Target, a D-alanyl carrier protein from Actinomycetota: MDKQELEASVLDLLADICDDDAVREERDVDLFDAGLLDSMAAIELLVAIEDRFGVEIAPTAVKREEMNTVNKIIEQIGKRL

Starting antibody Fv: VH: QVQLVQSGAEVKKPGSSVKVSCKASGGSVSSFIVSWVRQAPGQGLEWMGWIFSHWDLINYAQKFQGRVIITADESSNTAYMELNSLKSEDTAVYYCAKINRDFGKPLTRDQAPYLDIWGQGTMVTVSS VL: DIVLTQTPLSLPVSLGDQASISCRSSQSLLSSNGNLYLHWYLQKPGQSPKLLIYKASDRASGVPDRFSGSGSGTDFTLKISRVEAEDLGVYFCSQSLVINQITFGAGTKLELK

Here is the predicted structure of the unmutated complex.
């Protein structure tokens, strides 16, 4: 999966999980502070990352602040591919 | 294996609050979801909410939204459930329970969540 | 909300009987990965609930093989092939298809005739 395909796939996933297309434009907004990602959606995201990308991210292996923006999520997935 | 030990029974007046503790051993309270479930006398089980404290993720059942506060303290390895504005209907045994998922490992859809370890329960009696 | 309906609510038995408990879900508990998100707990008198069966048919650690679970997306059954005294108590089915909506059936009391 090239970088452009990865970004497109992650954007599609986040737009679906957050139920808001703002995530496609607001790449560096804190998703929790902005109300785009709540507690339930965060758990869904962690499950979906393995399911969609085959990437393994243990919740205790990362801090919330390493996963709290679109760009950080793309980075965490990309470096494990 | 993780064990959960809860605080002792409480008798409360209507309008007051109760805070039940749930001390973990054999694992860190921040490494799993702690769920809270209550059981009124002669009744079934009612889920109240859960916490994953490592990310400060908290979710409440709609029925308890605004009255329940679930927290955890990593230094004492203890989770807490506080229920405010108590009514006689809140008389119940309150349980903490661990969801089976190990958050030290990646989450997958083939790990169906369930409550694998339960505390012994805390009886809370609300009477005037 | 996903509603779980258990039948019967009370099941009088003699020791050695076969027992069968039903749980029906208001919507399918089959996930896209093929797992059934229906679980069974046993609450013995004076004790907290304990996991008995998970994913409809898998026995929890230490659960004897006289307990078996089965089911499809909405209809689930717990069977006990030969009831023993230690099996008496209240059986709850539970669903966890959505983690923030864990719900329980009303319970089935397995008791001596």
């Amino acid at each position: 999966m090239d970088k452009q395909e990865l970004e497109a796939s992650v954007l599609d996933l986040l737009a679906d999980i957050c139920d808001d297309d703002a995530v496609r434009e607001e790449r560096d907004v804190d998703l929790f502070d902005a109300g785009l990602l709540d507690s339930m959606a965060a758990i869904e995201l962690l499950v979906a990352i393995e399911d969609r990308f085959g990437v393994e991210i243990a919740p205790t292996a990362v801090k919330r602040e390493e996963m709290n923006t679109v760009n950080k999520i793309i980075e965490q997935i990309g470096k494990r591919l | 294996q993780v064990q959960l030990v809860q605080s002792g029974a409480e008798v409360k007046k209507p309008g007051s609050s109760v805070k039940v503790s749930c001390k973990a051993s054999g694992g860190s309270v921040s490494s799993f979801i702690v769920s809270w479930v209550r059981q009124a006398p002669g009744q079934g089980l009612e889920w109240m909410g859960w916490i994953f404290s490592h990310w400060d993720l908290i979710n409440y059942a709609q029925k308890f939204q605004g009255r329940v506060i679930i927290t955890a303290d990593e230094s004492s390895n203890t989770a807490y459930m506080e229920l405010n504005s108590l009514k006689s209907e809140d008389t119940a045994v309150y349980y903490c329970a661990k969801i089976n998922r190990d958050f030290g490992k990646p989450l997958t859809r083939d790990q169906a969540p369930y409550l694998d370890i339960w505390g012994q329960g805390t009886m809370v009696t609300v009477s005037s | 909300d996903i509603v779980l309906t258990q039948t019967p609510l009370s099941l009088p038995v003699s020791l050695g009987d076969q027992a069968s408990i039903s749980c029906r879900s208001s919507q399918s508990l089959l996930s896209s990965n093929g797992n059934l998100y229906l679980h069974w707990y046993l609450q013995k008198p004076g004790q907290s609930p304990k996991l008995l069966i998970y994913k409809a048919s898998d026995r929890a650690s230490g659960v004897p093989d006289r307990f078996s679970g089965s089911g499809s997306g909405t209809d689930f059954t717990l069977k006990i092939s030969r009831v023993e005294a230690e099996d008496l108590g209240v059986y709850f089915c539970s669903q966890s298809l959505v983690i923030n909506q864990i719900t329980f059936g009303a319970g089935t009391k397995l008791e001596l005739k």

The site took in the target's helical residues F32, S39, M40, A42, I43, L46, V47, E50 and D51, and a stretch of loop and short helix from V55 to M67. The starting Fv met it mainly through heavy-chain CDR-H2 and CDR-H3, while light-chain CDR-L3 rested against target M40. Residues are numbered sequentially along each chain, not by an antibody numbering scheme. All structures and effects on binding described here were computed, not measured. Each mutant was built on and compared with the template, meaning the best design up to that point.

Heavy-chain L57M with T108I was predicted to diminish binding. In CDR-H2, L57 had nestled among target F32, S39, A42 and I43, and methionine kept only S39 and I43. In CDR-H3, T108 had leaned on target E50, whereas isoleucine found no lasting partner. Heavy-chain F52 picked up target T60, but I58 lost its backbone hydrogen bond to target S39 and F103 lost target I43. A branched leucine may fill its hollow better than a flexible methionine, though either mutation could have been responsible.

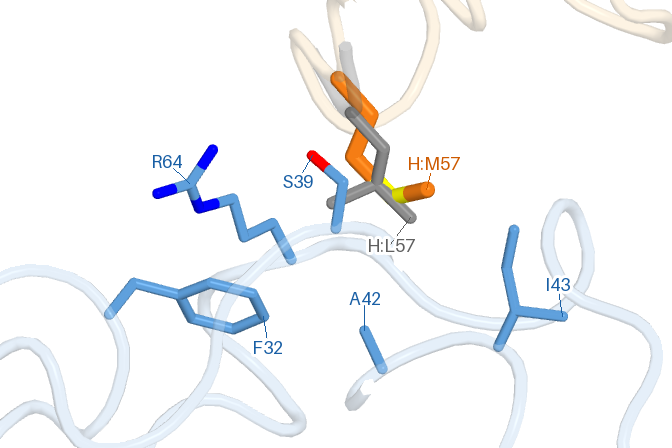
Heavy-chain L57M beside target F32, S39, A42, I43 and R64, with the old side chain gray, the new one orange and target residues blue. Dashes in these pictures mark polar contacts in a single prediction; only those that persist from model to model count as bonds in the text.

With heavy-chain H54Y and light-chain V98W, the modelled interaction got stronger. H54, in CDR-H2, had touched target T60 and hydrogen-bonded to the backbone of V62. Tyrosine lay across both P59 and T60 and bonded to the T60 backbone instead, while neighbouring heavy-chain W55 lost its side-chain packing against target V62. Light-chain residue 98 only grazed target M40, before and after. The larger aromatic ring meeting a proline therefore seemed the likelier source of the gain. This mutant became the template.

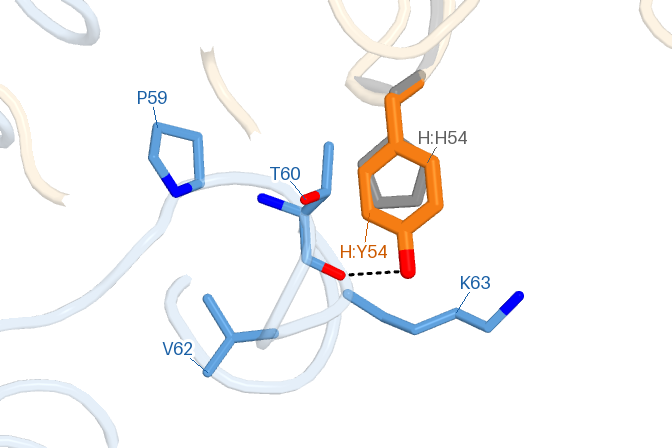
Heavy-chain H54Y with target P59, T60, V62 and K63.

Predicted affinity was much lower for heavy-chain I58T plus F103I. Residue 58 bonded to target S39 through its backbone, and threonine preserved that. F103, in CDR-H3, had spanned target I43 and P59 while its backbone hydrogen-bonded to T60. Isoleucine held those bonds and touched P59 and T60, but no longer reached I43. Among other shifts, heavy-chain L107 traded target V47 for I43, heavy-chain L57 lost A42 and light-chain I99 lost M40. Removing the ring may have unsettled the packing across this hydrophobic face.

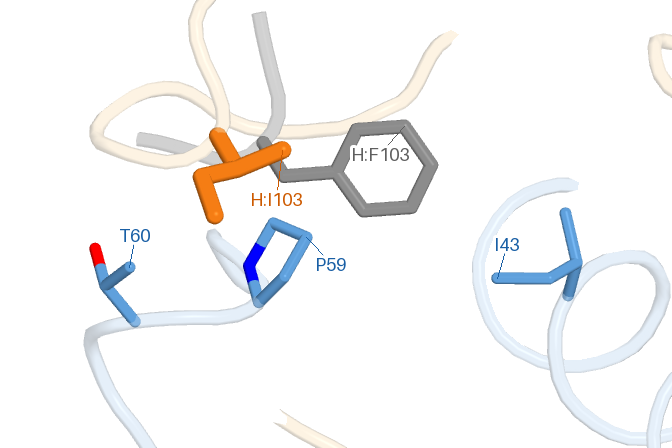
Heavy-chain F103I with target I43, P59 and T60.

Heavy-chain Y54F together with F103G was expected to hurt badly. The complex could not be modelled reliably, so there were no new contacts to read. Phenylalanine lacks the hydroxyl that probably linked Y54 to the target T60 backbone, and glycine left nothing to cover target I43 and P59. Both mutations took something from the surface around P59, and their shares could not be separated.

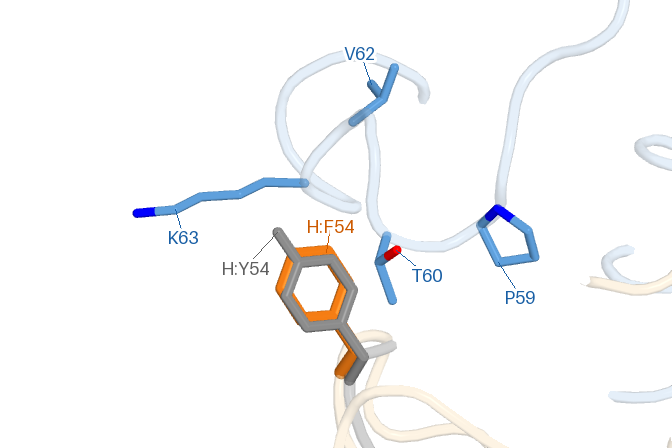
Heavy-chain Y54F near target P59, T60, V62 and K63.

The modelled interaction also became far weaker with heavy-chain S30E and Y54I, and the Fv's placement was uncertain. S30, in CDR-H1, had only skimmed target T60, and glutamate brought a negative charge toward an acidic protein. Isoleucine could offer neither the flat ring nor the hydrogen bond that Y54 had presented to target P59 and T60. Either change could plausibly have been costly.

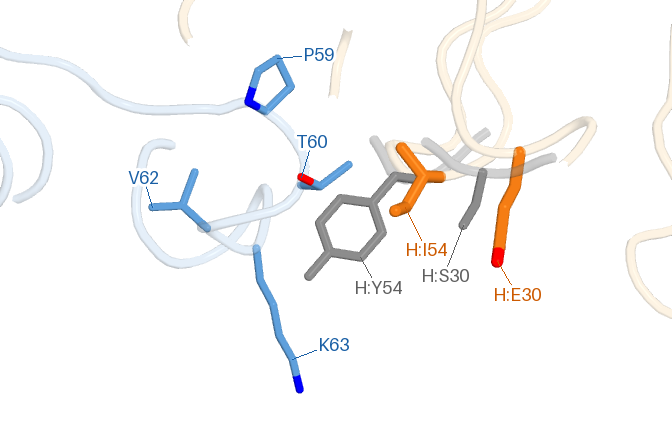
Heavy-chain Y54I and S30E, shown with target P59, T60, V62 and K63.

Pairing heavy-chain F103Y with light-chain I99L was predicted to diminish binding sharply. Tyrosine retained the contacts with target I43 and P59 and the backbone bonds to T60. Leucine still touched target M40, and heavy-chain W55 even regained V62. The contacts did not explain the loss. A hydroxyl may be unwelcome in these nonpolar surroundings, but the light-chain mutation could not be ruled out.

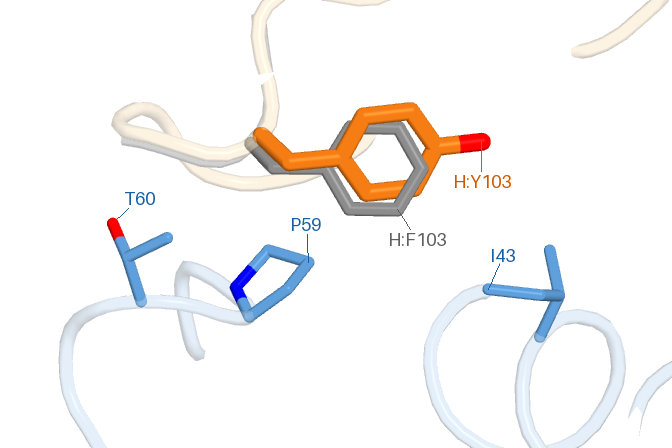
Heavy-chain F103Y with target I43, P59 and T60.

Heavy-chain G104P and L107N, both in CDR-H3, gave a much lower predicted affinity and no dependable model of the complex. L107 had sat against target L46, V47 and P59, a greasy patch that offers little to an asparagine amide. G104 had only brushed target A58 and T60, but a rigid proline there could have bent the backbone right beside the hydrogen bonds made by heavy-chain F103.

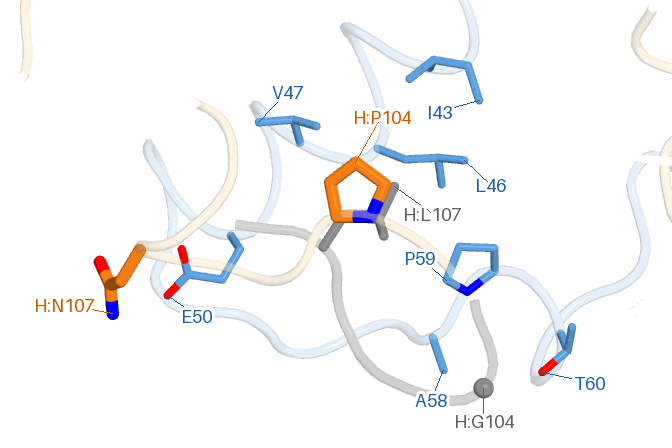
Heavy-chain L107N and G104P, overlaid on the template's pose, with target I43, L46, V47, E50, A58, P59 and T60.

Heavy-chain F52W with light-chain N100S was predicted to boost binding. F52, in CDR-H2, had touched target P59 and T60, and tryptophan kept just P59. Serine stayed against target M40, as asparagine had. Heavy-chain W55 gained target K63 but gave up its hydrogen bond to the P59 backbone, and light-chain I99 drew away from M40. The broader indole may have fitted the proline better, although the contacts showed no clear cause. Both mutations passed into the template.

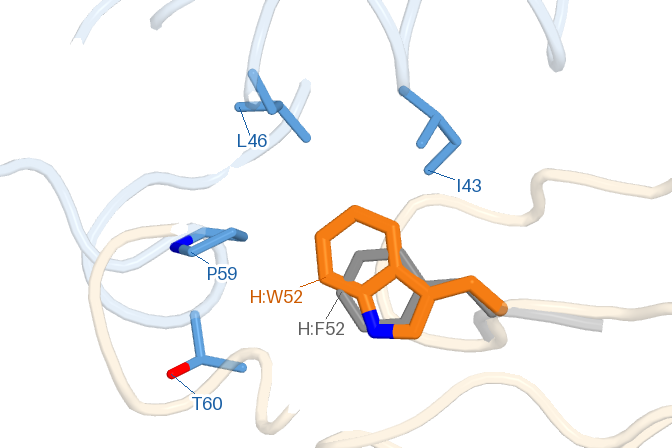
Heavy-chain F52W with target I43, L46, P59 and T60.

A mutant combining heavy-chain Y54D, R101K and L107M with light-chain S100A was expected to hurt greatly. No trustworthy binding geometry emerged. Aspartate replaced the ring lying on target T60 with a small charged group, and methionine changed the shape presented to target L46, V47 and P59. Heavy-chain R101 had been at the fringe of target I43 and V47, and light-chain S100 had touched M40. With so much altered, no one mutation could be blamed.

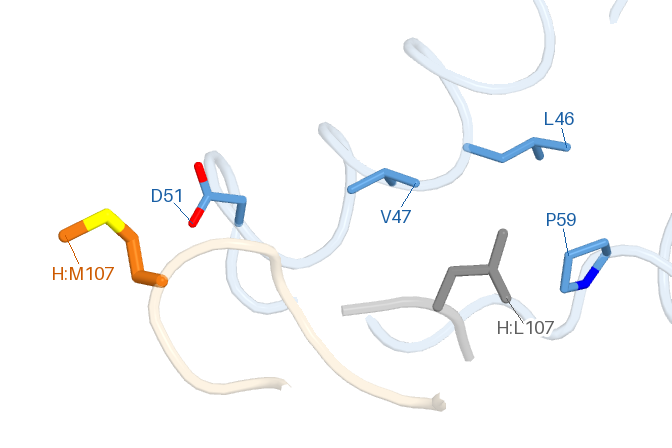
Heavy-chain L107M, overlaid on the template's pose, with target L46, V47, D51 and P59.

For heavy-chain F103H plus G104I, the modelled interaction was far weaker. Histidine preserved the backbone bonds to target T60 and the contact with P59 but let go of I43, which heavy-chain W52 now touched. Isoleucine remained as peripheral to target A58 and T60 as glycine had been. The smaller, more polar ring may have suited the hydrophobic surface poorly, or the loop may have needed glycine's freedom.

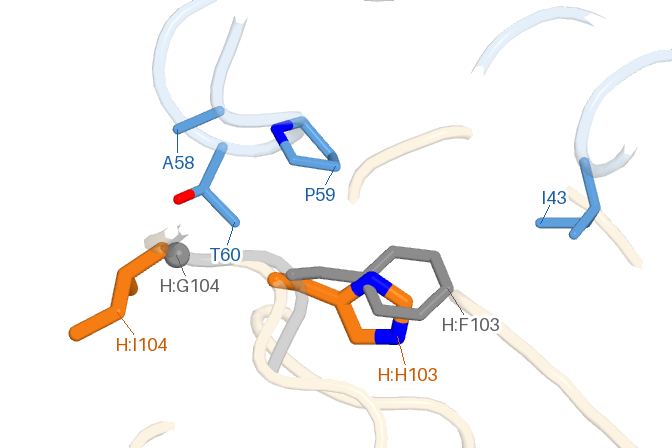
Heavy-chain F103H and G104I with target I43, A58, P59 and T60.

Predicted affinity fell steeply with heavy-chain I33P and L107V, and the model did not settle on a credible complex. Valine is hydrophobic but shorter than leucine, and might not have bridged target L46, V47 and P59. Heavy-chain I33 had made only glancing contact with target I43, yet proline there could have distorted CDR-H1.

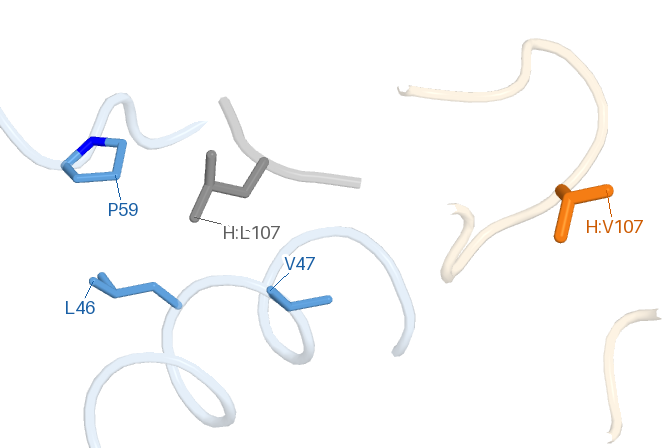
Heavy-chain L107V, overlaid on the template's pose, with target L46, V47 and P59.

Heavy-chain S31R with L107S was likewise predicted to diminish binding severely, leaving the docking in doubt. Arginine added bulk where S31 had just reached target T60, and serine withdrew most of the nonpolar surface facing target L46, V47 and P59. Asparagine, methionine, valine and serine had now all fared badly at heavy-chain 107. That suggested a need for leucine's particular size and shape, although each had come with other mutations.

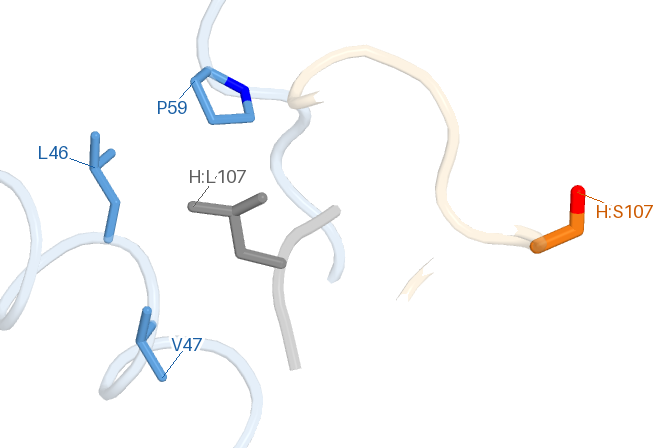
Heavy-chain L107S, overlaid on the template's pose, with target L46, V47 and P59.

Heavy-chain S30T and K105A left predicted affinity about the same. Residue 30 stayed at the edge of target T60, and residue 105, in CDR-H3, at the edge of A58 and P59. The lysine had formed no salt bridge, which may be why its charge seemed dispensable. The template was kept.

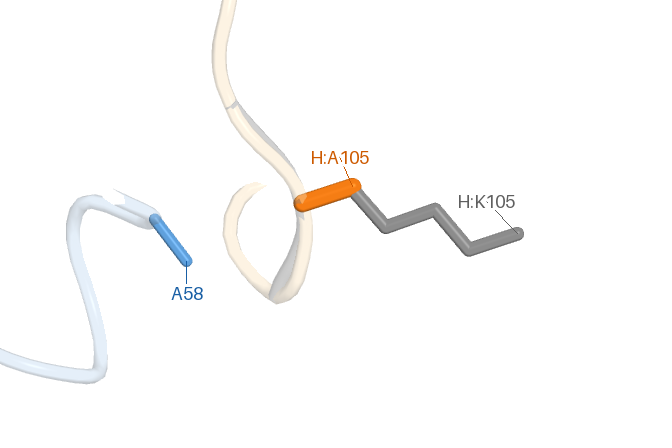
Heavy-chain K105A next to target A58.

The combination of heavy-chain I99D, P106S and R109P with light-chain W98V was expected to help. In CDR-H3, P106 had lain along target E56, I57 and A58. Serine kept E56 and formed a hydrogen bond to E50, a natural partner for a hydroxyl. R109 had touched target V47 and made a salt bridge with D51, whereas proline sat against both without the charge pairing and may have stiffened the loop. Heavy-chain 99 had no persistent target contact in either form. Light-chain 98, back to its starting valine, lost only a faint touch on target E44. The new hydrogen bond was a plausible contributor but was not tested alone. This mutant became the template.

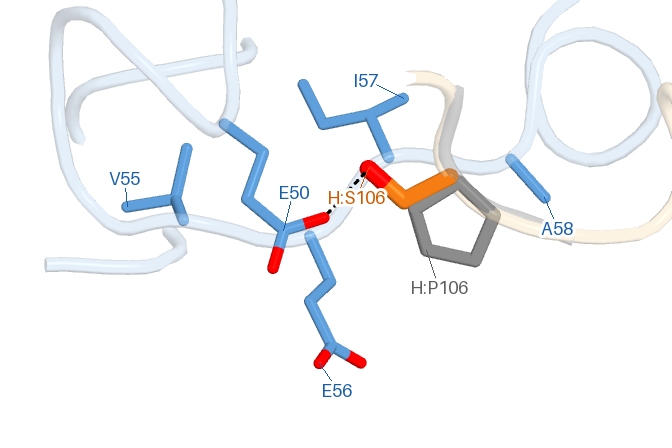
Heavy-chain P106S with target E50, V55, E56, I57 and A58.

With heavy-chain I58R and F103W, the modelled interaction got weaker. Arginine maintained the backbone bond to target S39, and tryptophan kept I43, P59 and the backbone bonds to T60. Heavy-chain Y54 even recovered a hydrogen bond to the target T60 backbone that had lapsed in the template. The contacts gave no reason for the decline, though the larger ring or the new charge may have fitted less comfortably.

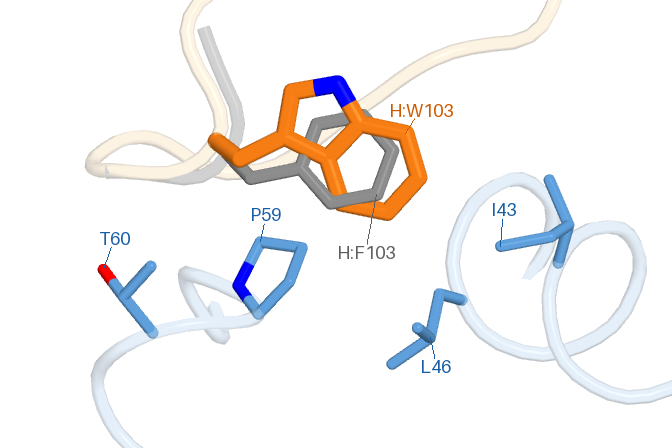
Heavy-chain F103W with target I43, L46, P59 and T60.

The best design overall carried heavy-chain F52W, H54Y, I99D, P106S and R109P, along with light-chain N100S. Its predicted binding was far stronger than that of the starting Fv, and its interface was modelled with confidence.

Final Fv: VH: QVQLVQSGAEVKKPGSSVKVSCKASGGSVSSFIVSWVRQAPGQGLEWMGWIWSYWDLINYAQKFQGRVIITADESSNTAYMELNSLKSEDTAVYYCAKDNRDFGKSLTPDQAPYLDIWGQGTMVTVSS VL: DIVLTQTPLSLPVSLGDQASISCRSSQSLLSSNGNLYLHWYLQKPGQSPKLLIYKASDRASGVPDRFSGSGSGTDFTLKISRVEAEDLGVYFCSQSLVISQITFGAGTKLELK

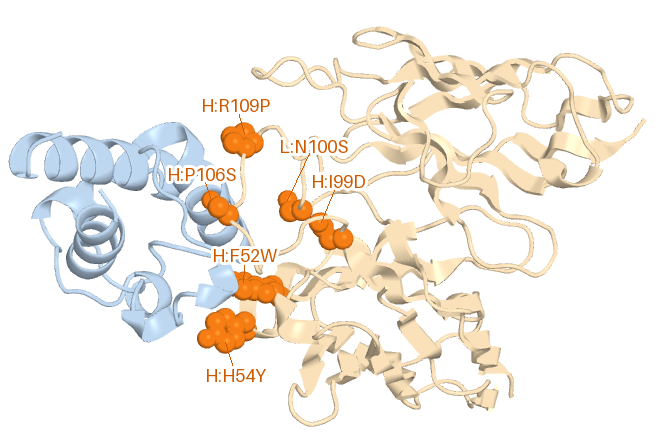
The whole final complex, with the target pale blue, the binder pale orange and side chains that differ from the start as orange spheres.

For this target, the predictions favored close hydrophobic cover of I43, L46, V47 and P59, held in register by hydrogen bonds to S39, T60, V62 and R64. In CDR-H2 that meant aromatics and a branched aliphatic: heavy-chain W50 on target S39 and I43, W52 on L46 and P59, Y54 on T60, and L57 among F32, S39, A42 and I43. Heavy-chain W55, never mutated, lay against target F32, L46, K63, R64 and M67. In CDR-H3, they favored phenylalanine at 103 across target I43 and P59, and leucine at 107 against L46, V47 and P59. At the acidic rim, the preferred side chains were small and neutral, with heavy-chain S106 and T108 at target E50 and P109 at V47 and D51, and the salt bridge to D51 was not required. A light-chain serine at 100 sufficed beside target M40.

The predictions argued against replacing heavy-chain F103 or L107, even with close relatives, and against exchanging heavy-chain Y54 for phenylalanine, isoleucine or aspartate. More tentatively, they disfavored altering heavy-chain L57 or G104, or putting charge or proline into CDR-H1. Because mutations always came in groups, these preferences were inferences, firmest where several different substitutions pointed the same way.